# Swapping binder residues against a DUF4440 domain

The target was a DUF4440 domain-containing protein, and the sequence used may represent just one domain of it.

Target sequence: MKTIIPMLALVATLASCAKSGEPANVQALNQQFVQAWNSKETDKIIGMLDDNVQFAQGETRFSGKSEVGEKWVRATINTISDLRLSPRSSVADTQIAYEAGTFTVEVLPEVAGEPRGIGEGNVMLLWKKAADESWKLSYAQLEDLPVRVK

The starting design was a helical minibinder of 92 residues.

Starting sequence: GEDEDDRRFRRLLRELFRGNEDAVGEAKAHLEFFIRRHPYLALSYDEIRRYVRIFLRRNYPDLLDDDDFDDEVFEELVQLLFNELQRRRAQQ

A model of the two together, with the target as the first chain:
Amino acid sequence: MKTIIPMLALVATLASCAKSGEPANVQALNQQFVQAWNSKETDKIIGMLDDNVQFAQGETRFSGKSEVGEKWVRATINTISDLRLSPRSSVADTQIAYEAGTFTVEVLPEVAGEPRGIGEGNVMLLWKKAADESWKLSYAQLEDLPVRVK
Amino acid sequence: GEDEDDRRFRRLLRELFRGNEDAVGEAKAHLEFFIRRHPYLALSYDEIRRYVRIFLRRNYPDLLDDDDFDDEVFEELVQLLFNELQRRRAQQ
Repeated sequence: MKTIIPMLALVATLASCAKSGEPANVQALNQQFVQAWNSKETDKIIGMLDDNVQFAQGETRFSGKSEVGEKWVRATINTISDLRLSPRSSVADTQIAYEAGTFTVEVLPEVAGEPRGIGEGNVMLLWKKAADESWKLSYAQLEDLPVRVK
Repeated sequence: GEDEDDRRFRRLLRELFRGNEDAVGEAKAHLEFFIRRHPYLALSYDEIRRYVRIFLRRNYPDLLDDDDFDDEVFEELVQLLFNELQRRRAQQ
């Protein structure tokens, strides 16, 4: 009986101490990411990218913060508005977090007065804790459906 | 040139949509902008063909089920979009 009580208390104490570094709040990370896209805060989005970030869509791959920032973020941010994520699966621990689901956007016309569209598809965003304890986007996978005409 | 390609693209769309000018205008705007807003994507001919087919099915569902749907015009349309993507990527 003495051994059981001390062991349970010790295990609870060690488990509490072993939880240094909280798991990511992946919903908050994705909310900040979405808000930056919708506010056209390009430099803020690029600042959320890990130095070694990977982007994939079909056979297209971009690698590294400079290429992903240029060829994904800067190239597309002004073509869409009203980005919304609908999560279907998420897991987070103290080093890695992901959220996968679907997205919708309004696809802006190139010329004023042309038809608007609805963009939608599958998305997975994976976050990693950086050496400075900040969370950075490490992998983005997109699979877009063709635009639905509004 | 680009003016010739634009006229051919419009003609192909008119043939495909059988004179429904609203559908021609909508499809032209969205398909051209898809190419222009993705200048860095490496899309194969087959990926563009799949995109266009699904685009038509989602937005003009009766078109693909029409017995008069012209597969040859459809493939010419896809080829023009593919050529435009290749041209834009070569200019970067």

The site on the target included strand residues around T60 and V107, a helix bearing K71, A75 and T79, a loop from L108 to R116, and the tail from L145 to V149. All structures and binding effects here were computed, not measured, and may be mistaken. Every swap was made in the binder, and each variant was compared with its parent, the best design up to that point.

1. Swapping N to E at position 59 and Y to L at position 60 was predicted to be very harmful. N59 had hydrogen-bonded to the target backbone at V147 and V149, while Y60 only grazed V149. The variant could not be placed reliably on the target. Glutamate lacks asparagine's hydrogen-bond donor, a plausible cause, though the swaps were not tested separately.

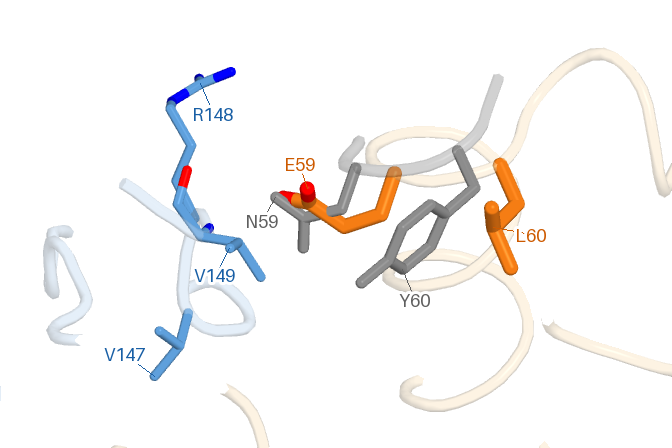
N to E at 59 and Y to L at 60, overlaid on the parent's pose near V147, R148 and V149, with old side chains gray, new ones orange and target residues blue. Dashes in these pictures mark polar contacts in a single prediction; a bond that most other predictions lack is treated as absent in the text.

2. Changing H to L at position 30 and L to M at position 41 was computed to be favorable. In helix 2, H30 had touched target P115, R116 and V149, whereas L30 lay against V147 and V149. In the following loop, M41 kept target T60 and added Q57. Leucine plausibly suited the nonpolar valines, but either swap could have supplied the gain. This variant became the parent.

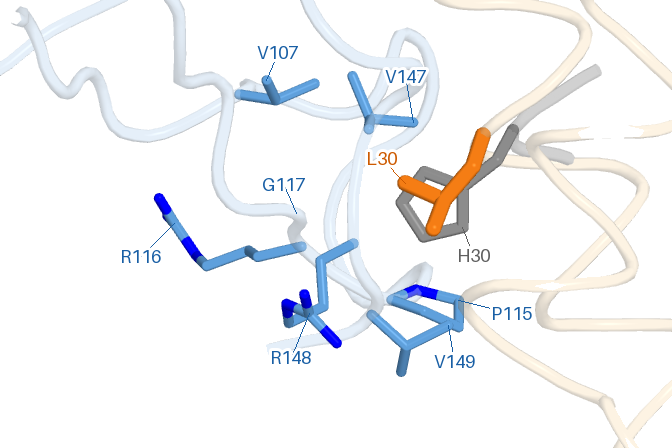
H to L at 30, with target V107, P115 to G117 and V147 to V149.

3. With Y to L at position 40 and F to A at position 55, predicted affinity decreased sharply. The loop residue Y40 had rested against target F62, K71 and A75, while F55 in helix 3 only brushed P146 and V147. No dependable binding mode remained, perhaps because two aromatic rings gave way to smaller side chains.

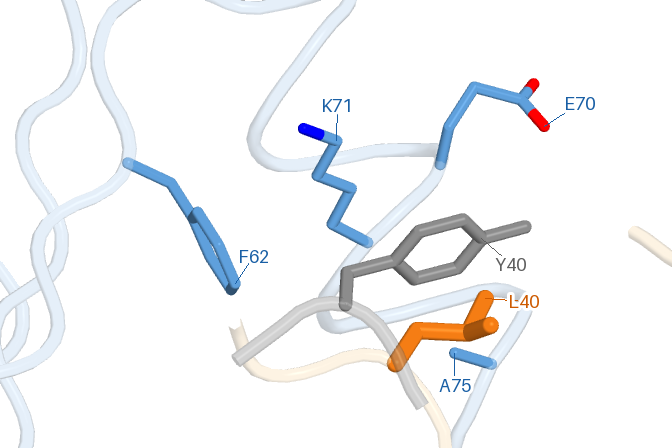
Y to L at 40, with target F62, E70, K71 and A75.

4. Together, R to E at position 36, Y to H at 51, I to V at 54 and N to S at 59 were predicted to be strongly deleterious. R36 had contacted target T79, L108 and E110, and the other three had held the tail. The variant's placement was uncertain. An acid near E110 and shorter side chains along the tail could each have contributed.

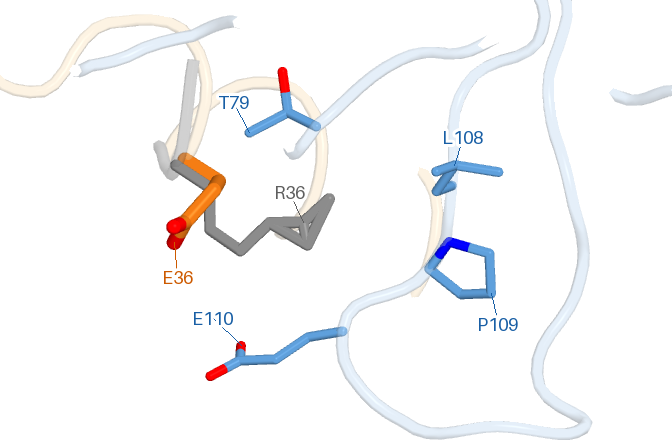
R to E at 36, overlaid on the parent's pose near target T79 and L108 to E110.

5. The combination of E to D at position 26, H to E at 38, E to P at 47 and I to Y at 54 was computed to be highly unfavorable. E26 had touched target P115 and V149, H38 had grazed Q57, E47 had sat near the like-charged E59, and I54 had met P146. No reliable complex emerged. Proline may have disturbed helix 3, or tyrosine may have crowded P146.

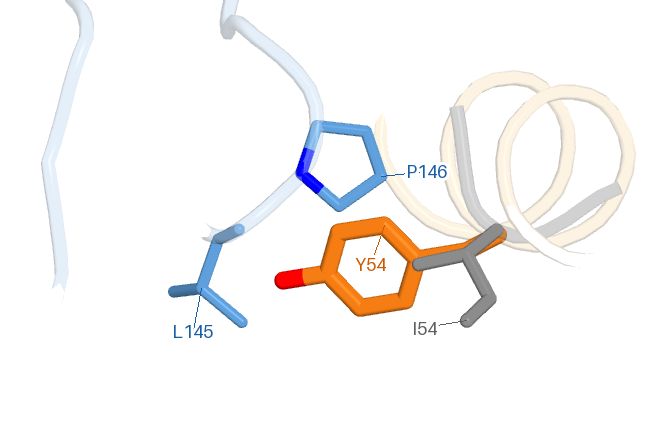
I to Y at 54, overlaid on the parent's pose near target L145 and P146.

6. Predicted affinity decreased steeply with R to G at position 36, H to S at 38, E to Y at 47 and Y to L at 51. The model could not settle on a bound arrangement. Possible costs included R36's hydrogen bond to the target's L108 backbone and Y51's contact with P146. Removing the acid near target E59 did not rescue the set.

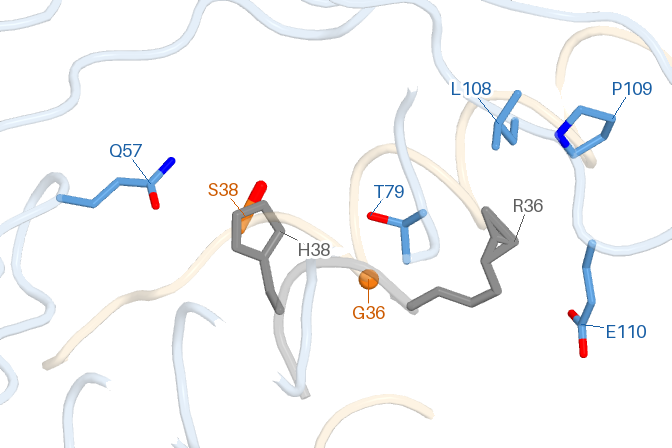
R to G at 36 and H to S at 38, overlaid on the parent's pose near target Q57, T79 and L108 to E110.

7. On its own, N to Q at position 59 was predicted to be very harmful, leaving no trustworthy pose. Glutamine keeps the amide but adds one methylene. Hydrogen bonds to the target backbone at V147 and V149 therefore seemed to need asparagine's exact reach, which would also fit the earlier results with glutamate and serine.

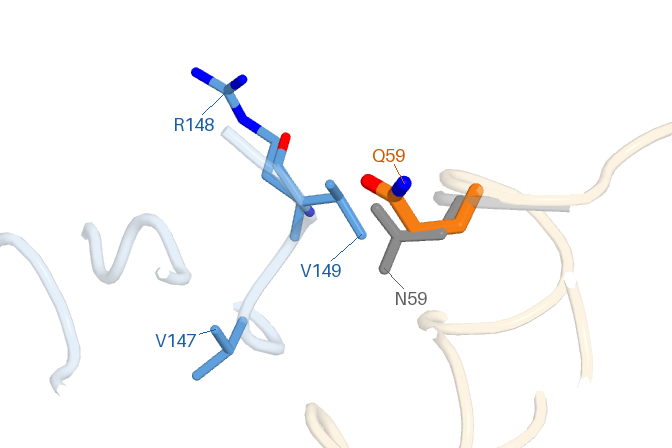
N to Q at 59, with target V147, R148 and V149.

8. A swap of F to W at position 33 was predicted to be beneficial. F33 had nestled among target T79, I80, V107 and V147. W33 kept all but I80 and added a hydrogen bond to the T79 backbone, while binder A42 regained a backbone bond to target T60. The indole probably helped by combining a nonpolar face with an NH donor. The swap was carried forward.

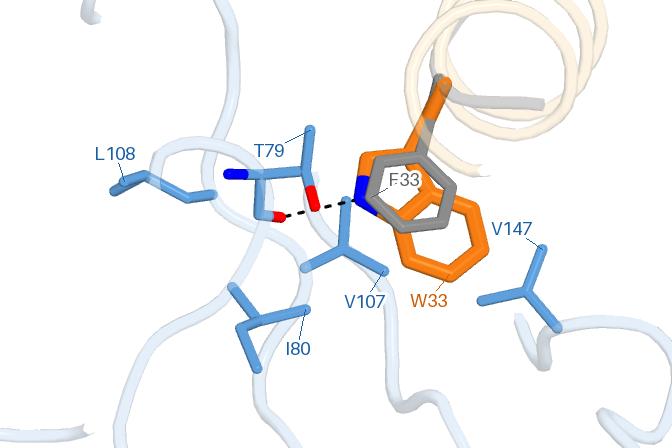
F to W at 33, with target T79, I80, V107, L108 and V147.

9. Changing R to K at position 36, S to P at 44, E to R at 47 and Y to F at 51 was computed to be very unfavorable. The variant had no convincing placement. Phenylalanine lacks the hydroxyl with which Y51 presumably bonded to the target's V147 backbone, and lysine may not have matched R36's bond to L108. S44 had made no lasting target contact, but proline could have reshaped its loop.

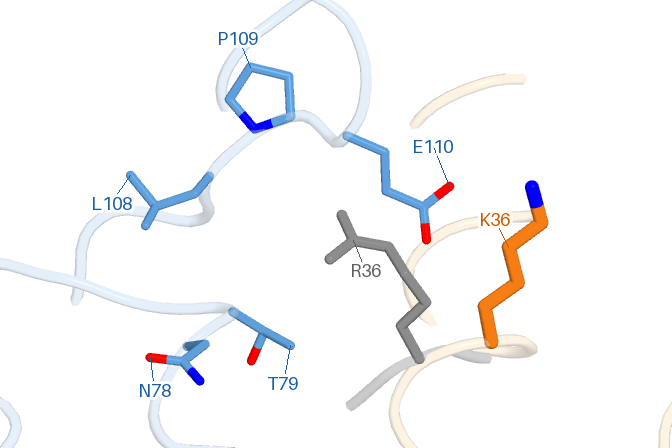
R to K at 36, with target N78, T79 and L108 to E110.

10. Predicted affinity decreased with L to F at position 30 and M to R at position 41. F30 added target V107, P115 and R116 to leucine's contacts, and R41 formed hydrogen bonds to target Q57 and T60. These gains did not explain the result, although crowding or partial burial of a charge might have offset them.

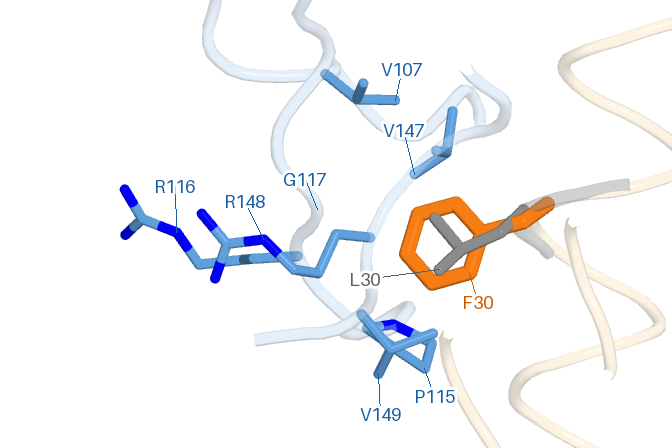
L to F at 30, with target V107, P115 to G117 and V147 to V149.

11. The pair G to A at position 25 and F to L at position 55 was predicted to be strongly deleterious. G25 had only skimmed target P115, and F55 had leaned on V147. The bound pose became unreliable, possibly because the ring had supported the binder's fold as well as the target's tail.

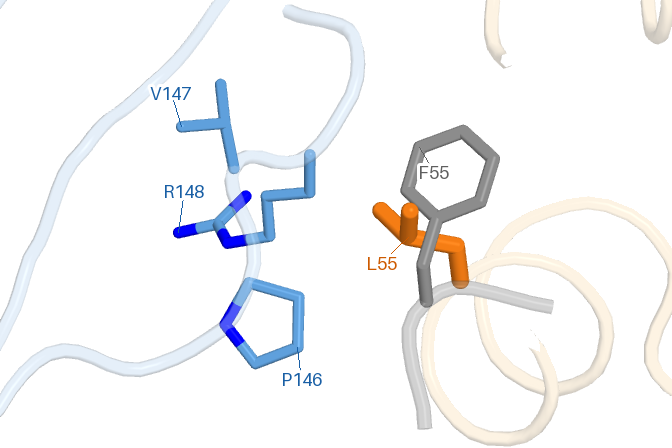
F to L at 55, with target P146, V147 and R148.

12. Swapping R to H at position 36 and F to W at position 55 was computed to be highly unfavorable, with no dependable pose. Histidine may have been too short to replace R36 at target L108 and E110, and tryptophan too bulky beside V147.

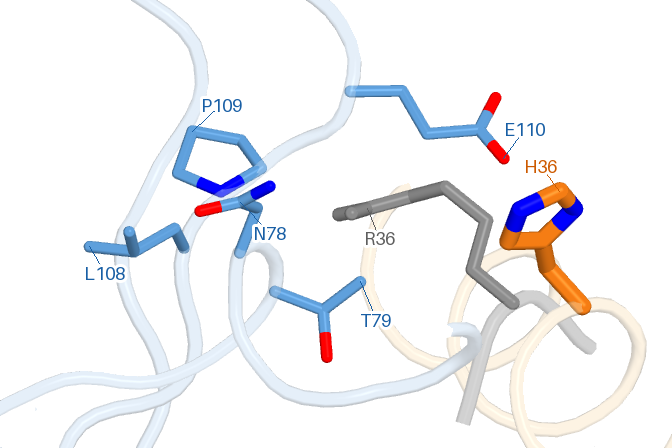
R to H at 36, with target N78, T79 and L108 to E110.

13. With A to K at position 42 and L to V at position 63, predicted affinity increased. K42 kept the backbone hydrogen bond to target T60, and neither residue at 63 had a steady target contact. Lysine may have complemented the nearby target E59, but no salt bridge appeared, and the contacts left the gain unexplained. Both swaps entered the parent.

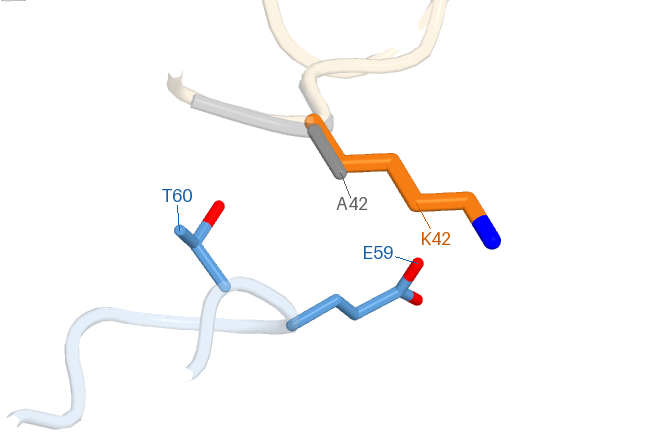
A to K at 42, with target E59 and T60.

14. The swap E to V at position 32 was predicted to be harmful. E32 had no persistent target contact in the parent, whereas V32 touched target E110. Valine offers little to a carboxylate and is a poor helix former, which may have outweighed the new contact. It was not kept.

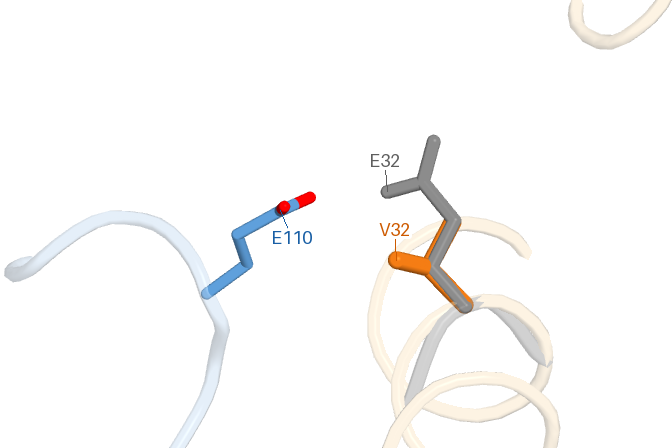
E to V at 32, with target E110.

15. Changing A to S at position 29 and R to K at position 37 was computed to be unfavorable. S29 still touched target P115, and K37 retained both the I80 contact and the salt bridge to target D144. Binder W33, however, no longer rested against target T79, suggesting a small shift of helix 2.

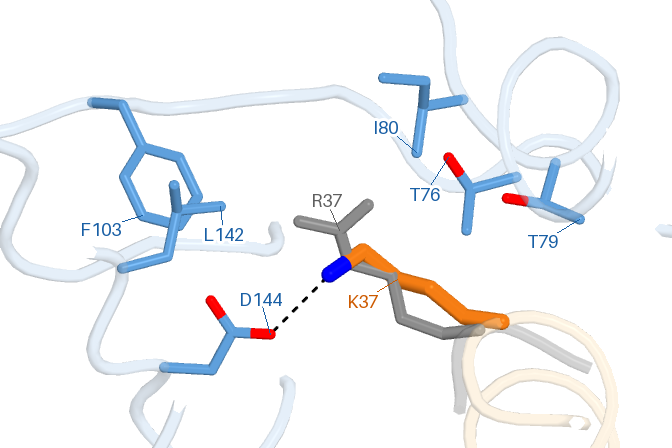
R to K at 37, with target T76, T79, I80, F103, L142 and D144.

16. Predicted affinity decreased with G to I at position 25. Isoleucine made real contact with target P115, which glycine had scarcely reached. That did not account for the decline, though a branched side chain may have fitted awkwardly at this edge of the interface.

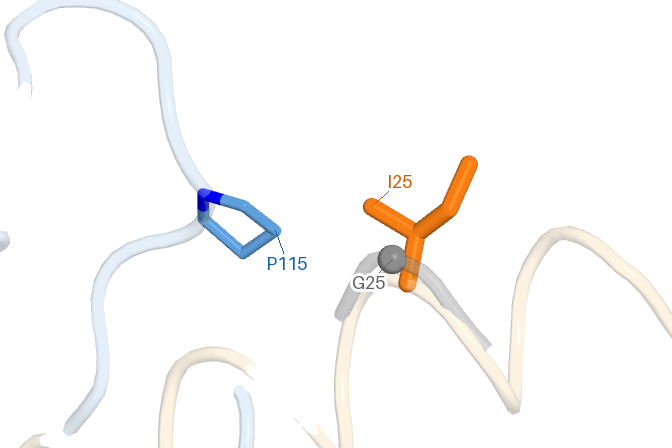
G to I at 25, with target P115.

17. The swaps R to A at position 36 and K to I at position 42 were predicted to be deleterious. A36 still touched target E110 but lost the bond to the L108 backbone, while I42 preserved the backbone bond to target T60. The complex still formed in the model, so R36 was not indispensable. Losing that bond, or two positive charges near target acids, may explain the cost.

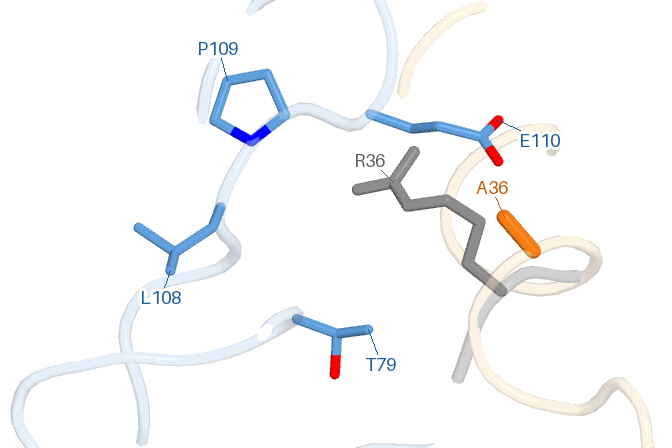
R to A at 36, with target T79 and L108 to E110.

18. Together, E to Y at position 2, D to K at 22, Q to M at 86 and R to L at 88 were predicted to be helpful. None of these positions steadily touched the target before or after. Binder R36 exchanged its bond to target L108 for a salt bridge with E110, and A29 moved from target P115 to E114. The benefit was presumably indirect, through fold or overall charge. All four were kept.

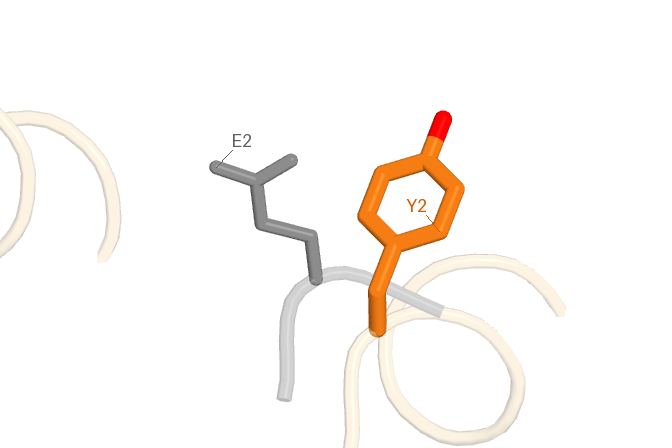
E to Y at 2, with no target residue near enough to be drawn.

That last variant was the best overall, and its predicted binding was far better than that of the starting design.

Final sequence: GYDEDDRRFRRLLRELFRGNEKAVGEAKALLEWFIRRHPYMKLSYDEIRRYVRIFLRRNYPDVLDDDDFDDEVFEELVQLLFNELMRLRAQQ

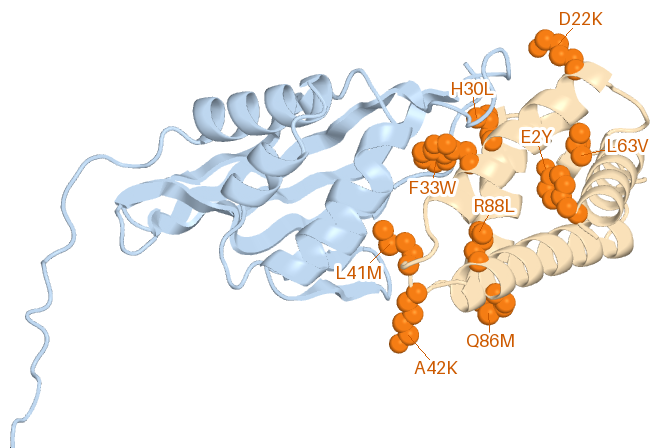
The final complex, with the target pale blue, the binder pale orange and side chains that differ from the start as orange spheres.

The predictions favored a binder that gripped the backbone of the target's tail. Asparagine at binder position 59 had the clearest support, bonding to V147 and V149, while Y51 and R58 bonded to V147 and P146. R58 also paired with target E120, and I54 covered P146. In helix 2, the predictions favored tryptophan at 33, with a nonpolar face for target V107 and V147 and a donor for T79. The best design also had leucine at 30 against the tail's valines and arginines at 36 and 37 toward target E110 and T79. In the binder's loop, Y40 and M41 covered the surface around target F62, and K42 bonded to T60 through its backbone. Apart from 33 and 59, these preferences rested on grouped swaps or on contacts alone.

The predictions argued against lengthening N59 and against branched nonpolar residues at 25 or 32. Replacing R36, Y40, Y51, I54 or F55 also looked risky, although each was changed only alongside other residues. Extra contacts did not by themselves raise predicted affinity, and this target appeared to favor side chains of the right length with well-placed hydrogen-bond donors.